Mutating a nanobody against YceK

The target is YceK from Lactobacillaceae, possibly a single domain of it: MDIKQSPVSATDEFKRRIFFALSEPGRYKIVRMLYRVGHEMGCSELNRHVEIDKSTMSYHLRTLREIGLVTTRTQGREKFVQLNVDRINAVLPGLLASL

The starting nanobody, numbered sequentially rather than by an antibody scheme: EVQLVESGGGLVQAGGSLRLSCAASGFTSSRAVSGWYRQAPGKQRVVVASINFDGYPFYPDSVKGRFTISRDNAKNTVYLQMNSLKPEDTAVYYCAKRDYGYTSRETHWGQGTQVTVSS

Predicted complex (target, then binder):
């Protein structure tokens, strides 16, 4: 039995991961904030804007990164988070604009 | 056609202040995010301030408390007040405006204005 994913199946899997990510209120707020600011945010500033405790924020950001919804980078002592807008829009055009 | 024109850059002593202005023309969206970015030689361009369409500002920790973004919607102008400037703030500063889009966000950039902070 071949369970290797086709391109359509991988796209469907990514869409399902987006829906699951957004079903949690904290992650919904994170994704909406990142989209609305239109650039990367430092993790500390993101945490202050969405008012989520630090440990919960860490879990949400790990989940979003593992799904492929965000990327992170480090510069100096700051860690930055950016929403993968083009990747999300490629499979669900209009979703981010509706949040 | 959208144009963004920065002004207010220059040379300033450490501890000094500068106010940058970004006048926009040809931009008619009411749901735009405006921001200021900077790029030092050999570094990537990074955000130093933004203001969303609700008027809520964002700053990275490196400039928080020293930089203030503001806007005048009647003049289509966005400002960056930079206080307590340090030599590491030396960079070309760009303003940007972007709209929401269905597939990608369209970003408009200014030509940049040099800020040099000397000791």
């Amino acid at each position: 039995m071949d369970i290797k994913q086709s391109p359509v199946s991988a796209t469907d899997e990514f869409k399902r991961r987006i829906f699951f990510a957004l079903s949690e209120p904290g992650r919904y707020k994170i994704v909406r904030m990142l989209y609305r600011v239109g650039h990367e945010m430092g993790c500390s500033e993101l945490n202050r804007h969405v008012e989520i405790d630090k440990s919960t924020m860490s879990y949400h950001l790990r989940t979003l990164r593992e799904i492929g919804l965000v990327t992170t980078r480090t510069q100096g002592r700051e860690k930055f988070v950016q929403l993968n807008v083009d990747r999300i829009n490629a499979v669900l055009p209009g979703l981010l604009a509706s949040l | 056609e959208v144009q963004l024109v920065e002004s207010g850059g220059g040379l300033v002593q450490a501890g000094g202040s500068l106010r940058l202005s970004c006048a926009a023309s040809g931009f008619t969206s009411s749901r735009a995010v405006s921001g200021w970015y900077r790029q030092a030689p050999g570094k990537q361009r990074v955000v130093v301030a933004s203001i969303n369409f609700d008027g809520y500002p964002f700053y990275p920790d490196s400039v928080k408390g020293r930089f203030t973004i503001s806007r005048d919607n009647a003049k289509n102008t966005v400002y960056l007040q930079m206080n307590s400037l340090k030599p590491e703030d030396t960079a070309v500063y760009y303003c940007a405006k972007r709209d929401y889009g269905y597939t990608s966000r369209e970003t408009h950039w200014g030509q940049g204005t040099q800020v040099t902070v000397s000791s």

All structures here are computer models, and every effect on binding is predicted from them rather than measured.

Step 1. S50L+G101A+R105H in the nanobody is predicted to weaken binding. The mutations put a larger, nonpolar side chain in CDR2, and take a flexible glycine and a positive charge out of CDR3. Neither this variant nor the starting design docks reliably, so no particular contact can be blamed. The starting design remains the baseline.

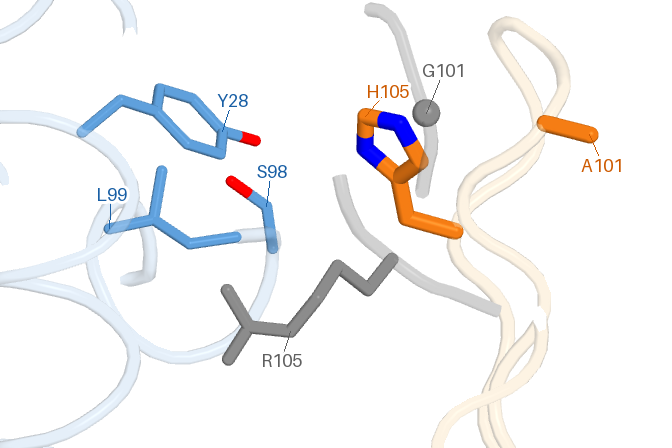
Binder mutations R105H and G101A with target Y28, S98 and L99; in the close-ups, old side chains are gray, new ones orange and target residues blue. The close-ups each come from a single predicted structure, whose polar contacts are dashed; the description keeps to bonds found in a majority of the models.

Step 2. With F58L+S104I+R105K, predicted affinity falls. CDR2 trades an aromatic ring for a smaller aliphatic group, while CDR3 gains a branched hydrophobe and keeps its charge at 105. The binder's placement is still uncertain, which leaves the loss unexplained.

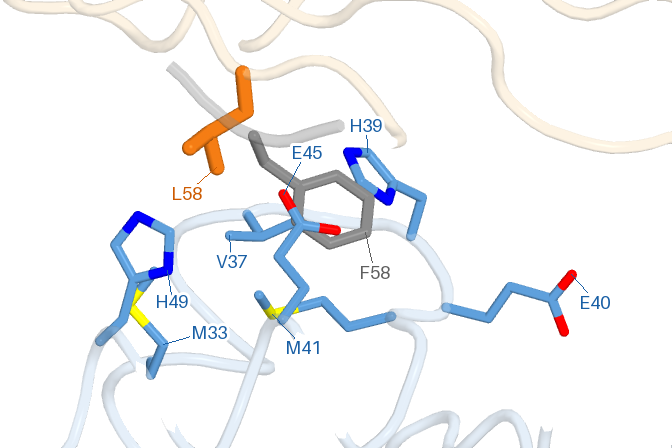
Binder mutation F58L with target M33, V37, H39, M41, E45 and H49.

Step 3. R105S alone leaves predicted affinity about where it was, and it is not kept. Cutting this long, charged CDR3 side chain down to serine at little cost suggests that the arginine contributes little to the starting design, though there is no dependable complex to check that against.

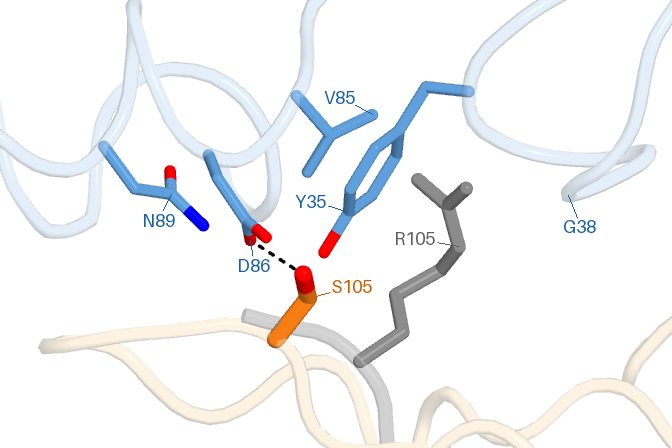
Binder mutation R105S with target Y35, G38, V85, D86 and N89.

Step 4. Y100L+T103S lowers predicted affinity. Both mutations trim CDR3, removing a phenol ring at 100 and a methyl group at 103. With no settled binding mode before or after, it is unclear which one matters.

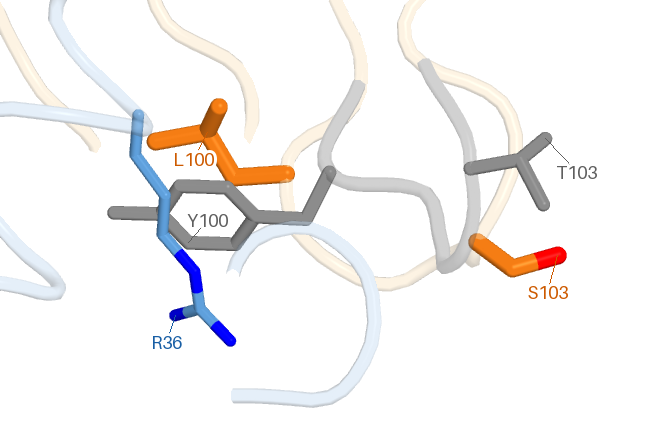
Binder mutations Y100L and T103S with target R36.

Step 5. R105I is predicted to weaken binding. Serine is tolerated at this CDR3 position, so the trouble probably lies in isoleucine's branched, greasy side chain more than in the missing charge. The docking is too uncertain to confirm that.

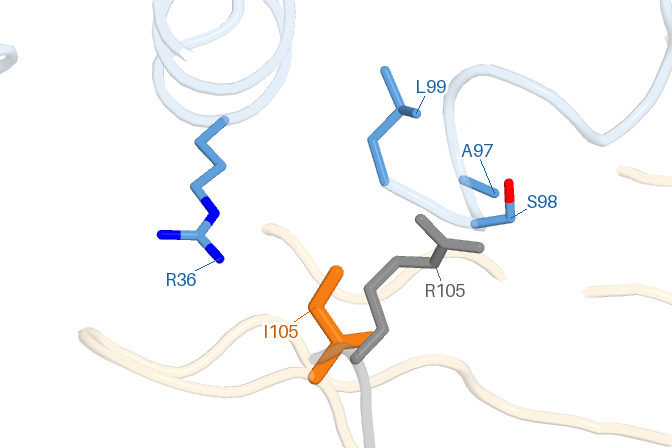
Binder mutation R105I with target R36, A97, S98 and L99.

Step 6. F53D+Y100L+Y102W makes no real difference to predicted affinity. An acid replaces a ring in CDR2, while CDR3 loses one aromatic side chain and enlarges another. These could be individually neutral or could cancel out, and the models offer no trustworthy contacts to decide. The baseline is still the starting design.

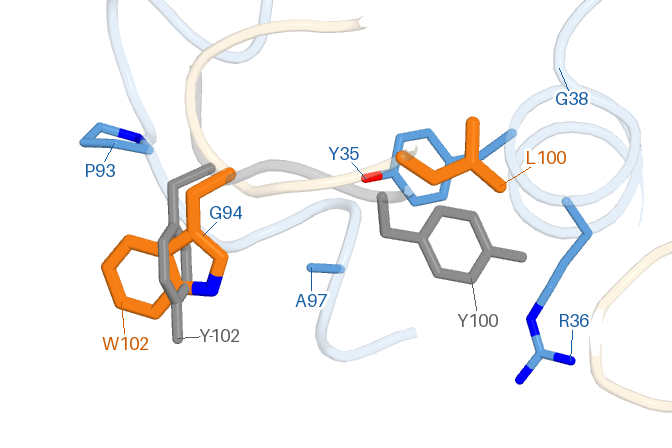
Binder mutations Y100L and Y102W with target Y35, R36, G94 and A97.

Step 7. With Y56R+Y102W, predicted affinity rises sharply. The nanobody now settles into a defined position, with R56 in CDR2 lying against target H49 and W102 in CDR3 against target A97. A broad indole is a plausible cover for a small helical residue like alanine, and arginine can lie flat on a histidine ring. Neither mutation is isolated here, and W102 brings no net gain in the combination of step 6, so the credit goes to the pair. Both enter the baseline.

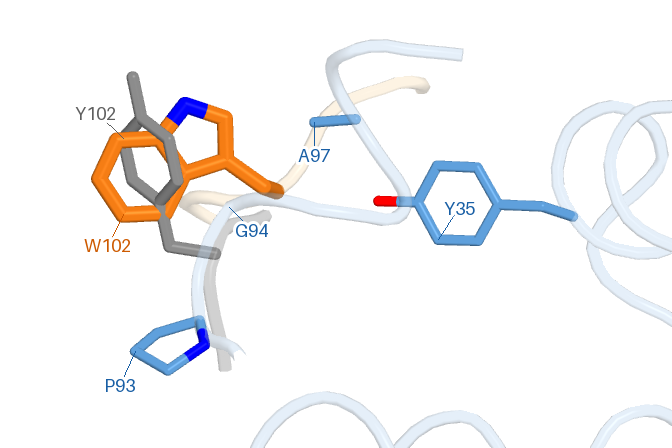
Binder mutation Y102W with target Y35, P93, G94 and A97.

Step 8. F58Y+R98H is predicted to weaken binding greatly. In the baseline, binder F58 sits in a largely nonpolar patch formed by target M33, V37, M41, E45 and H49, and binder R98 hydrogen-bonds to the backbone of target G38. The variant no longer docks convincingly. Histidine may be too short to reach that backbone, or the added hydroxyl may fit poorly in this arrangement of CDR2.

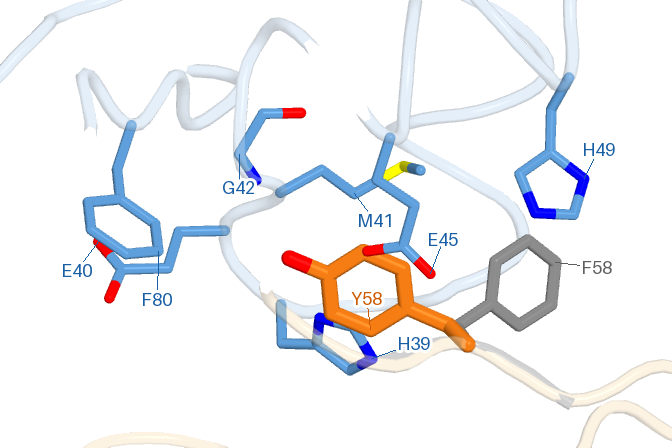
Binder mutation F58Y with target H39, M41, G42, E45 and H49.

Step 9. F53Y+R56F+W102R makes predicted affinity fall. Binder F56 rests on target M33 and V37 where the arginine met H49, R102 only grazes target N89 where the tryptophan covered A97, and position 53 has no lasting contact either way. The whole binder shifts: its F58 leaves target M33 and picks up H39, and its D61 replaces Y59 in a backbone hydrogen bond with target E45, bringing like charges together. Losing the indole or this rearrangement may outweigh the new hydrophobic contact.

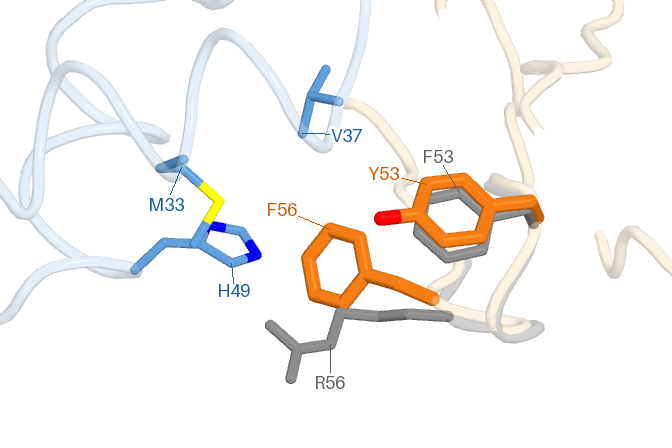
Binder mutations R56F and F53Y with target M33, V37 and H49.

Step 10. For F58Y+R105Y, predicted affinity falls steeply. Binder R105 only brushes target V85 in the baseline, whereas F58 is well embedded, and the variant has no reliable placement. F58Y is shared with step 8, which casts suspicion on the hydroxyl in this baseline, but each time a second mutation could be responsible.

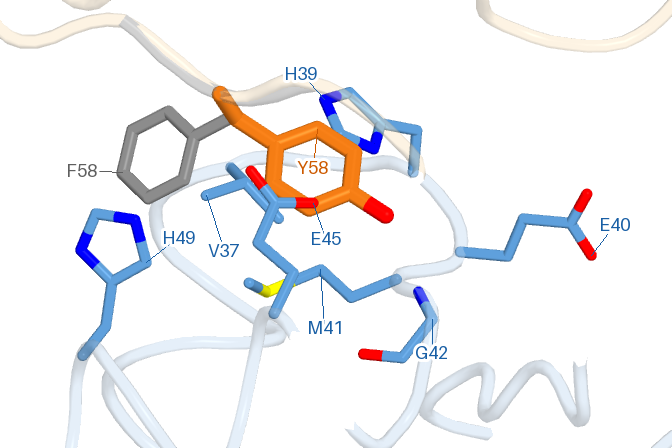
Binder mutation F58Y with target V37, H39, M41, G42, E45 and H49.

Step 11. P57T on its own is predicted to weaken binding severely. The CDR2 proline makes only glancing contact with target E45 and H49, yet replacing it costs the complex its defined geometry. An indirect effect seems likely: the rigid proline may hold its neighbors, binder R56 and F58, in the arrangement they need.

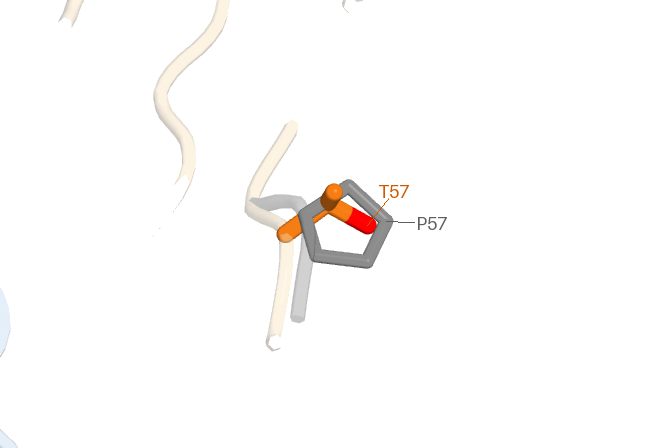
Binder mutation P57T, with no target residue near enough to draw.

Step 12. R56F+F58Y+Y100I is predicted to strengthen binding, and it becomes the baseline. Binder F56 keeps the contact with target H49 and spreads over M33, V37 and M41, much of the patch that F58 occupied. Binder Y58 now lies along target H39, M41 and E45 and hydrogen-bonds to the backbone of G42. In CDR3, I100 packs against target Y35 and forms a backbone hydrogen bond with it, where Y100 leaned on target R36. The framework gives up a salt bridge from binder D61 to target R48. One reading is that F56 fills the nonpolar patch and lets Y58 sit where its hydroxyl has a partner. That would fit their poor showing apart in steps 8 to 10, but Y100I may also contribute.

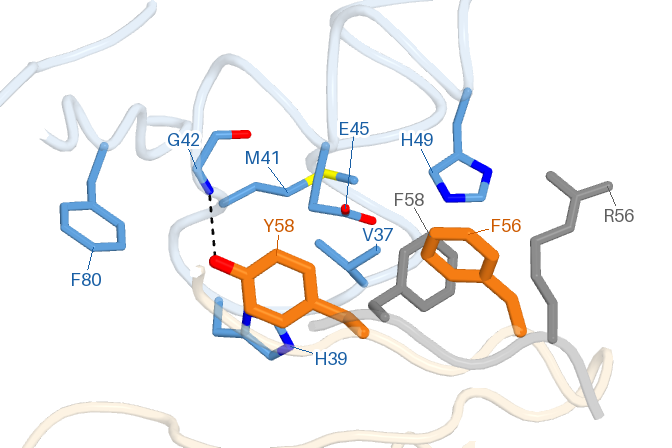
Binder mutations F58Y and R56F with target V37, H39, M41, G42, E45 and H49.

Step 13. P57T, applied to the new baseline, raises predicted affinity and is carried forward. Neither proline nor threonine holds a contact with the target here, so contacts do not explain the gain. Possibly the loop bearing F56 and Y58 prefers a backbone free of proline's constraint. The same mutation is very damaging in step 11, so its effect depends on the rest of the binder.

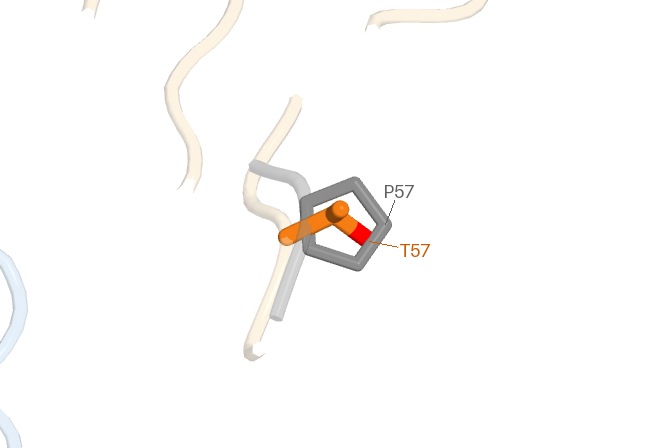
Binder mutation P57T, shown without target residues because none is close enough.

Step 14. With N52Q+F53D+F56N, predicted affinity holds roughly level and the baseline stays. Binder Q52 packs against target R36 instead of hydrogen-bonding to its backbone, D53 loses the phenylalanine's light touch on that arginine, and the salt bridge from binder D54 to it disappears. Binder N56 gives up target M33 and V37 but hydrogen-bonds to H49, which also gains a backbone hydrogen bond with binder T57. The new polar bonds may offset the losses.

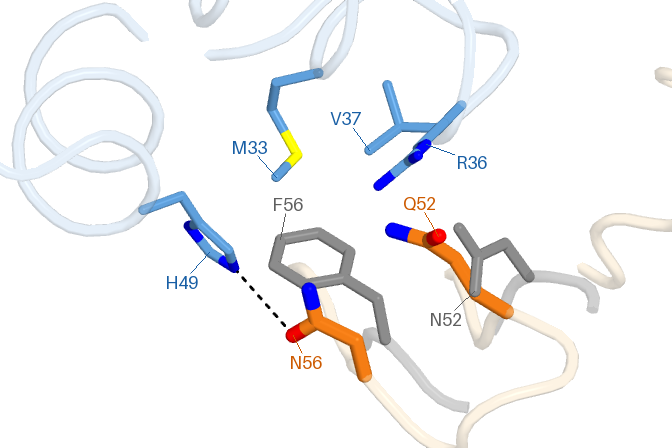
Binder mutations F56N and N52Q with target M33, R36, V37 and H49.

Step 15. V33N+R105V is predicted neither to strengthen nor to weaken binding appreciably, and is not adopted. In CDR1, packing against target V37 gives way to a hydrogen bond with the backbone of target R36. In CDR3, valine hardly reaches target V85, whereas R105 lay against both Y35 and V85. Binder I100 loses its backbone hydrogen bond to target Y35, but binder R31 no longer sits near the like charge of target R36, so this may be another even trade.

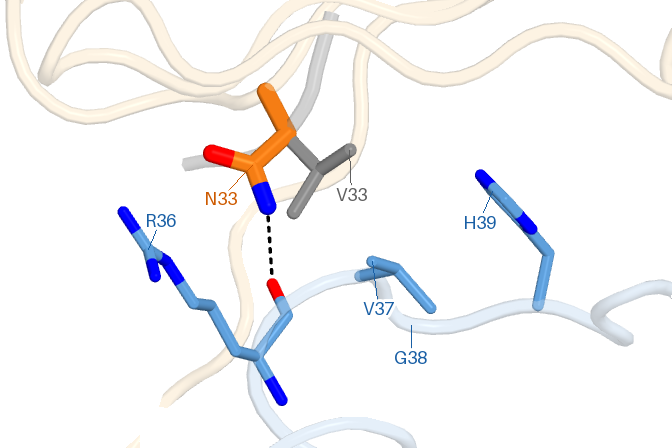
Binder mutation V33N with target R36, V37, G38 and H39.

Step 16. F53Y+F56T+R98F brings a large fall in predicted affinity. The variant cannot be placed with confidence, so only the old contacts offer clues. Threonine is probably too small to span target M33, V37 and H49 as F56 does, and a phenylalanine side chain cannot replace the hydrogen bond from binder R98 to target G38. Binder F53 only skims target R36, making it a less likely cause.

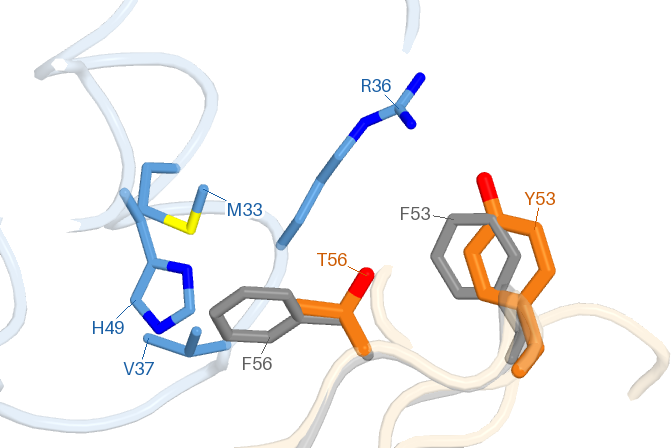
Binder mutations F56T and F53Y with target M33, R36, V37 and H49.

Step 17. F56Q+T57S+Y58P is predicted to weaken binding substantially. Binder Q56 retains target M33 but loses V37 and H49, and position 57 stays out of contact. Binder P58 touches target V37, M41 and E45 but lacks the tyrosine's packing on H39 and its hydrogen bond to G42. Removing both rings probably leaves this surface poorly covered, and proline may also distort the binder's backbone.

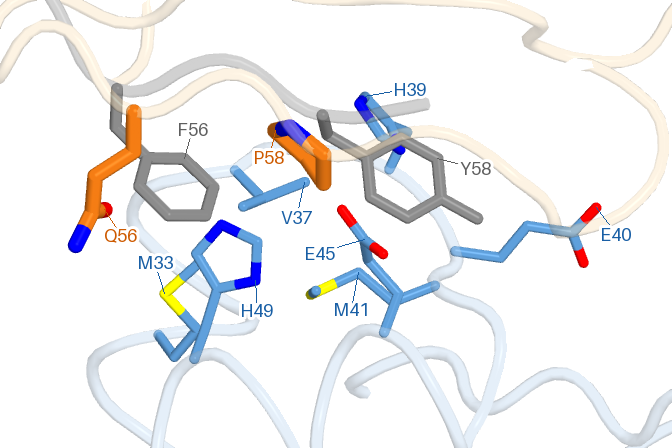
Binder mutations Y58P and F56Q with target M33, V37, H39, M41, E45 and H49.

Step 18. With S34M+D54E+I100Y, predicted affinity falls a long way. Binder E54 preserves the salt bridge to target R36, but Y100 scarcely meets target Y35, losing the isoleucine's backbone hydrogen bond and its packing on Y35 and R36. That is the most visible loss. Position 34 in CDR1 has no steady partner on the target, although a bulkier methionine could disturb the nanobody itself.

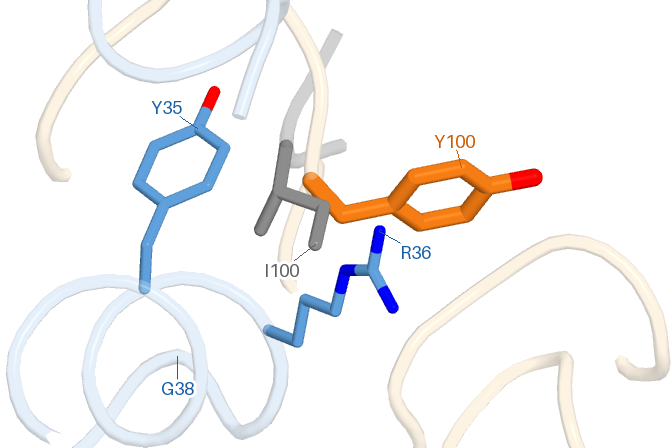
Binder mutation I100Y with target Y35, R36 and G38.

Step 19. Y58L+I100L is predicted to weaken binding drastically. No dependable complex remains. Leucine at 58 has neither the ring that lies along target H39, M41 and E45 nor a hydroxyl for the backbone of G42. At 100, moving the branch point may spoil the fit against target Y35 and R36. The two effects cannot be separated.

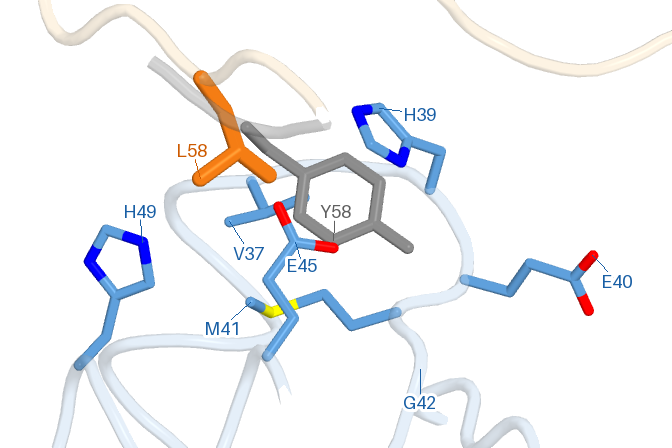
Binder mutation Y58L with target V37, H39, M41, G42 and E45.

The best design overall is the baseline from step 13, which is the starting nanobody with Y56F+P57T+F58Y+Y100I+Y102W. Its predicted affinity is far above that of the start, and its interface is modelled with moderate confidence.

Its sequence is: EVQLVESGGGLVQAGGSLRLSCAASGFTSSRAVSGWYRQAPGKQRVVVASINFDGFTYYPDSVKGRFTISRDNAKNTVYLQMNSLKPEDTAVYYCAKRDIGWTSRETHWGQGTQVTVSS

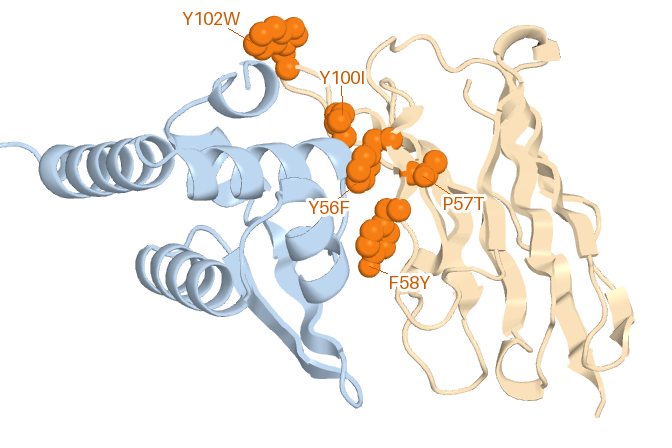
The whole final complex, with the target pale blue, the binder pale orange and the side chains that differ from the start as orange spheres.

On this target, the predictions favor a binder that covers the nonpolar patch around M33, V37 and M41 while hydrogen-bonding to the nearby backbone. CDR2 does much of this with a pair of rings: phenylalanine at 56 over target M33, V37 and H49, and tyrosine at 58 along target H39, M41 and E45, with a bond to G42. Between those two, threonine is preferred to proline. Binder N52 and an acid at 54 engage target R36, while binder V33 meets target V37 and binder S50 meets target H39.

In CDR3, the favored set is arginine at 98 to reach the backbone of target G38, isoleucine at 100 against target Y35 and R36, and tryptophan at 102 across target G94, A97 and S98. Most of these preferences are inferred from combined mutations. Binder positions 33, 52, 53 and 105 look more forgiving, and even 56 accepts asparagine in a combination that adds hydrogen bonds to target H49.

The predictions argue against stripping the rings from 56 and 58 without compensation, and against tyrosine at 58 while 56 is still arginine. Combinations that replace R98 or W102, or swap I100 for tyrosine or leucine, also fare poorly. Position 57 is best chosen together with its neighbors, since the side chain favored there reverses between baselines.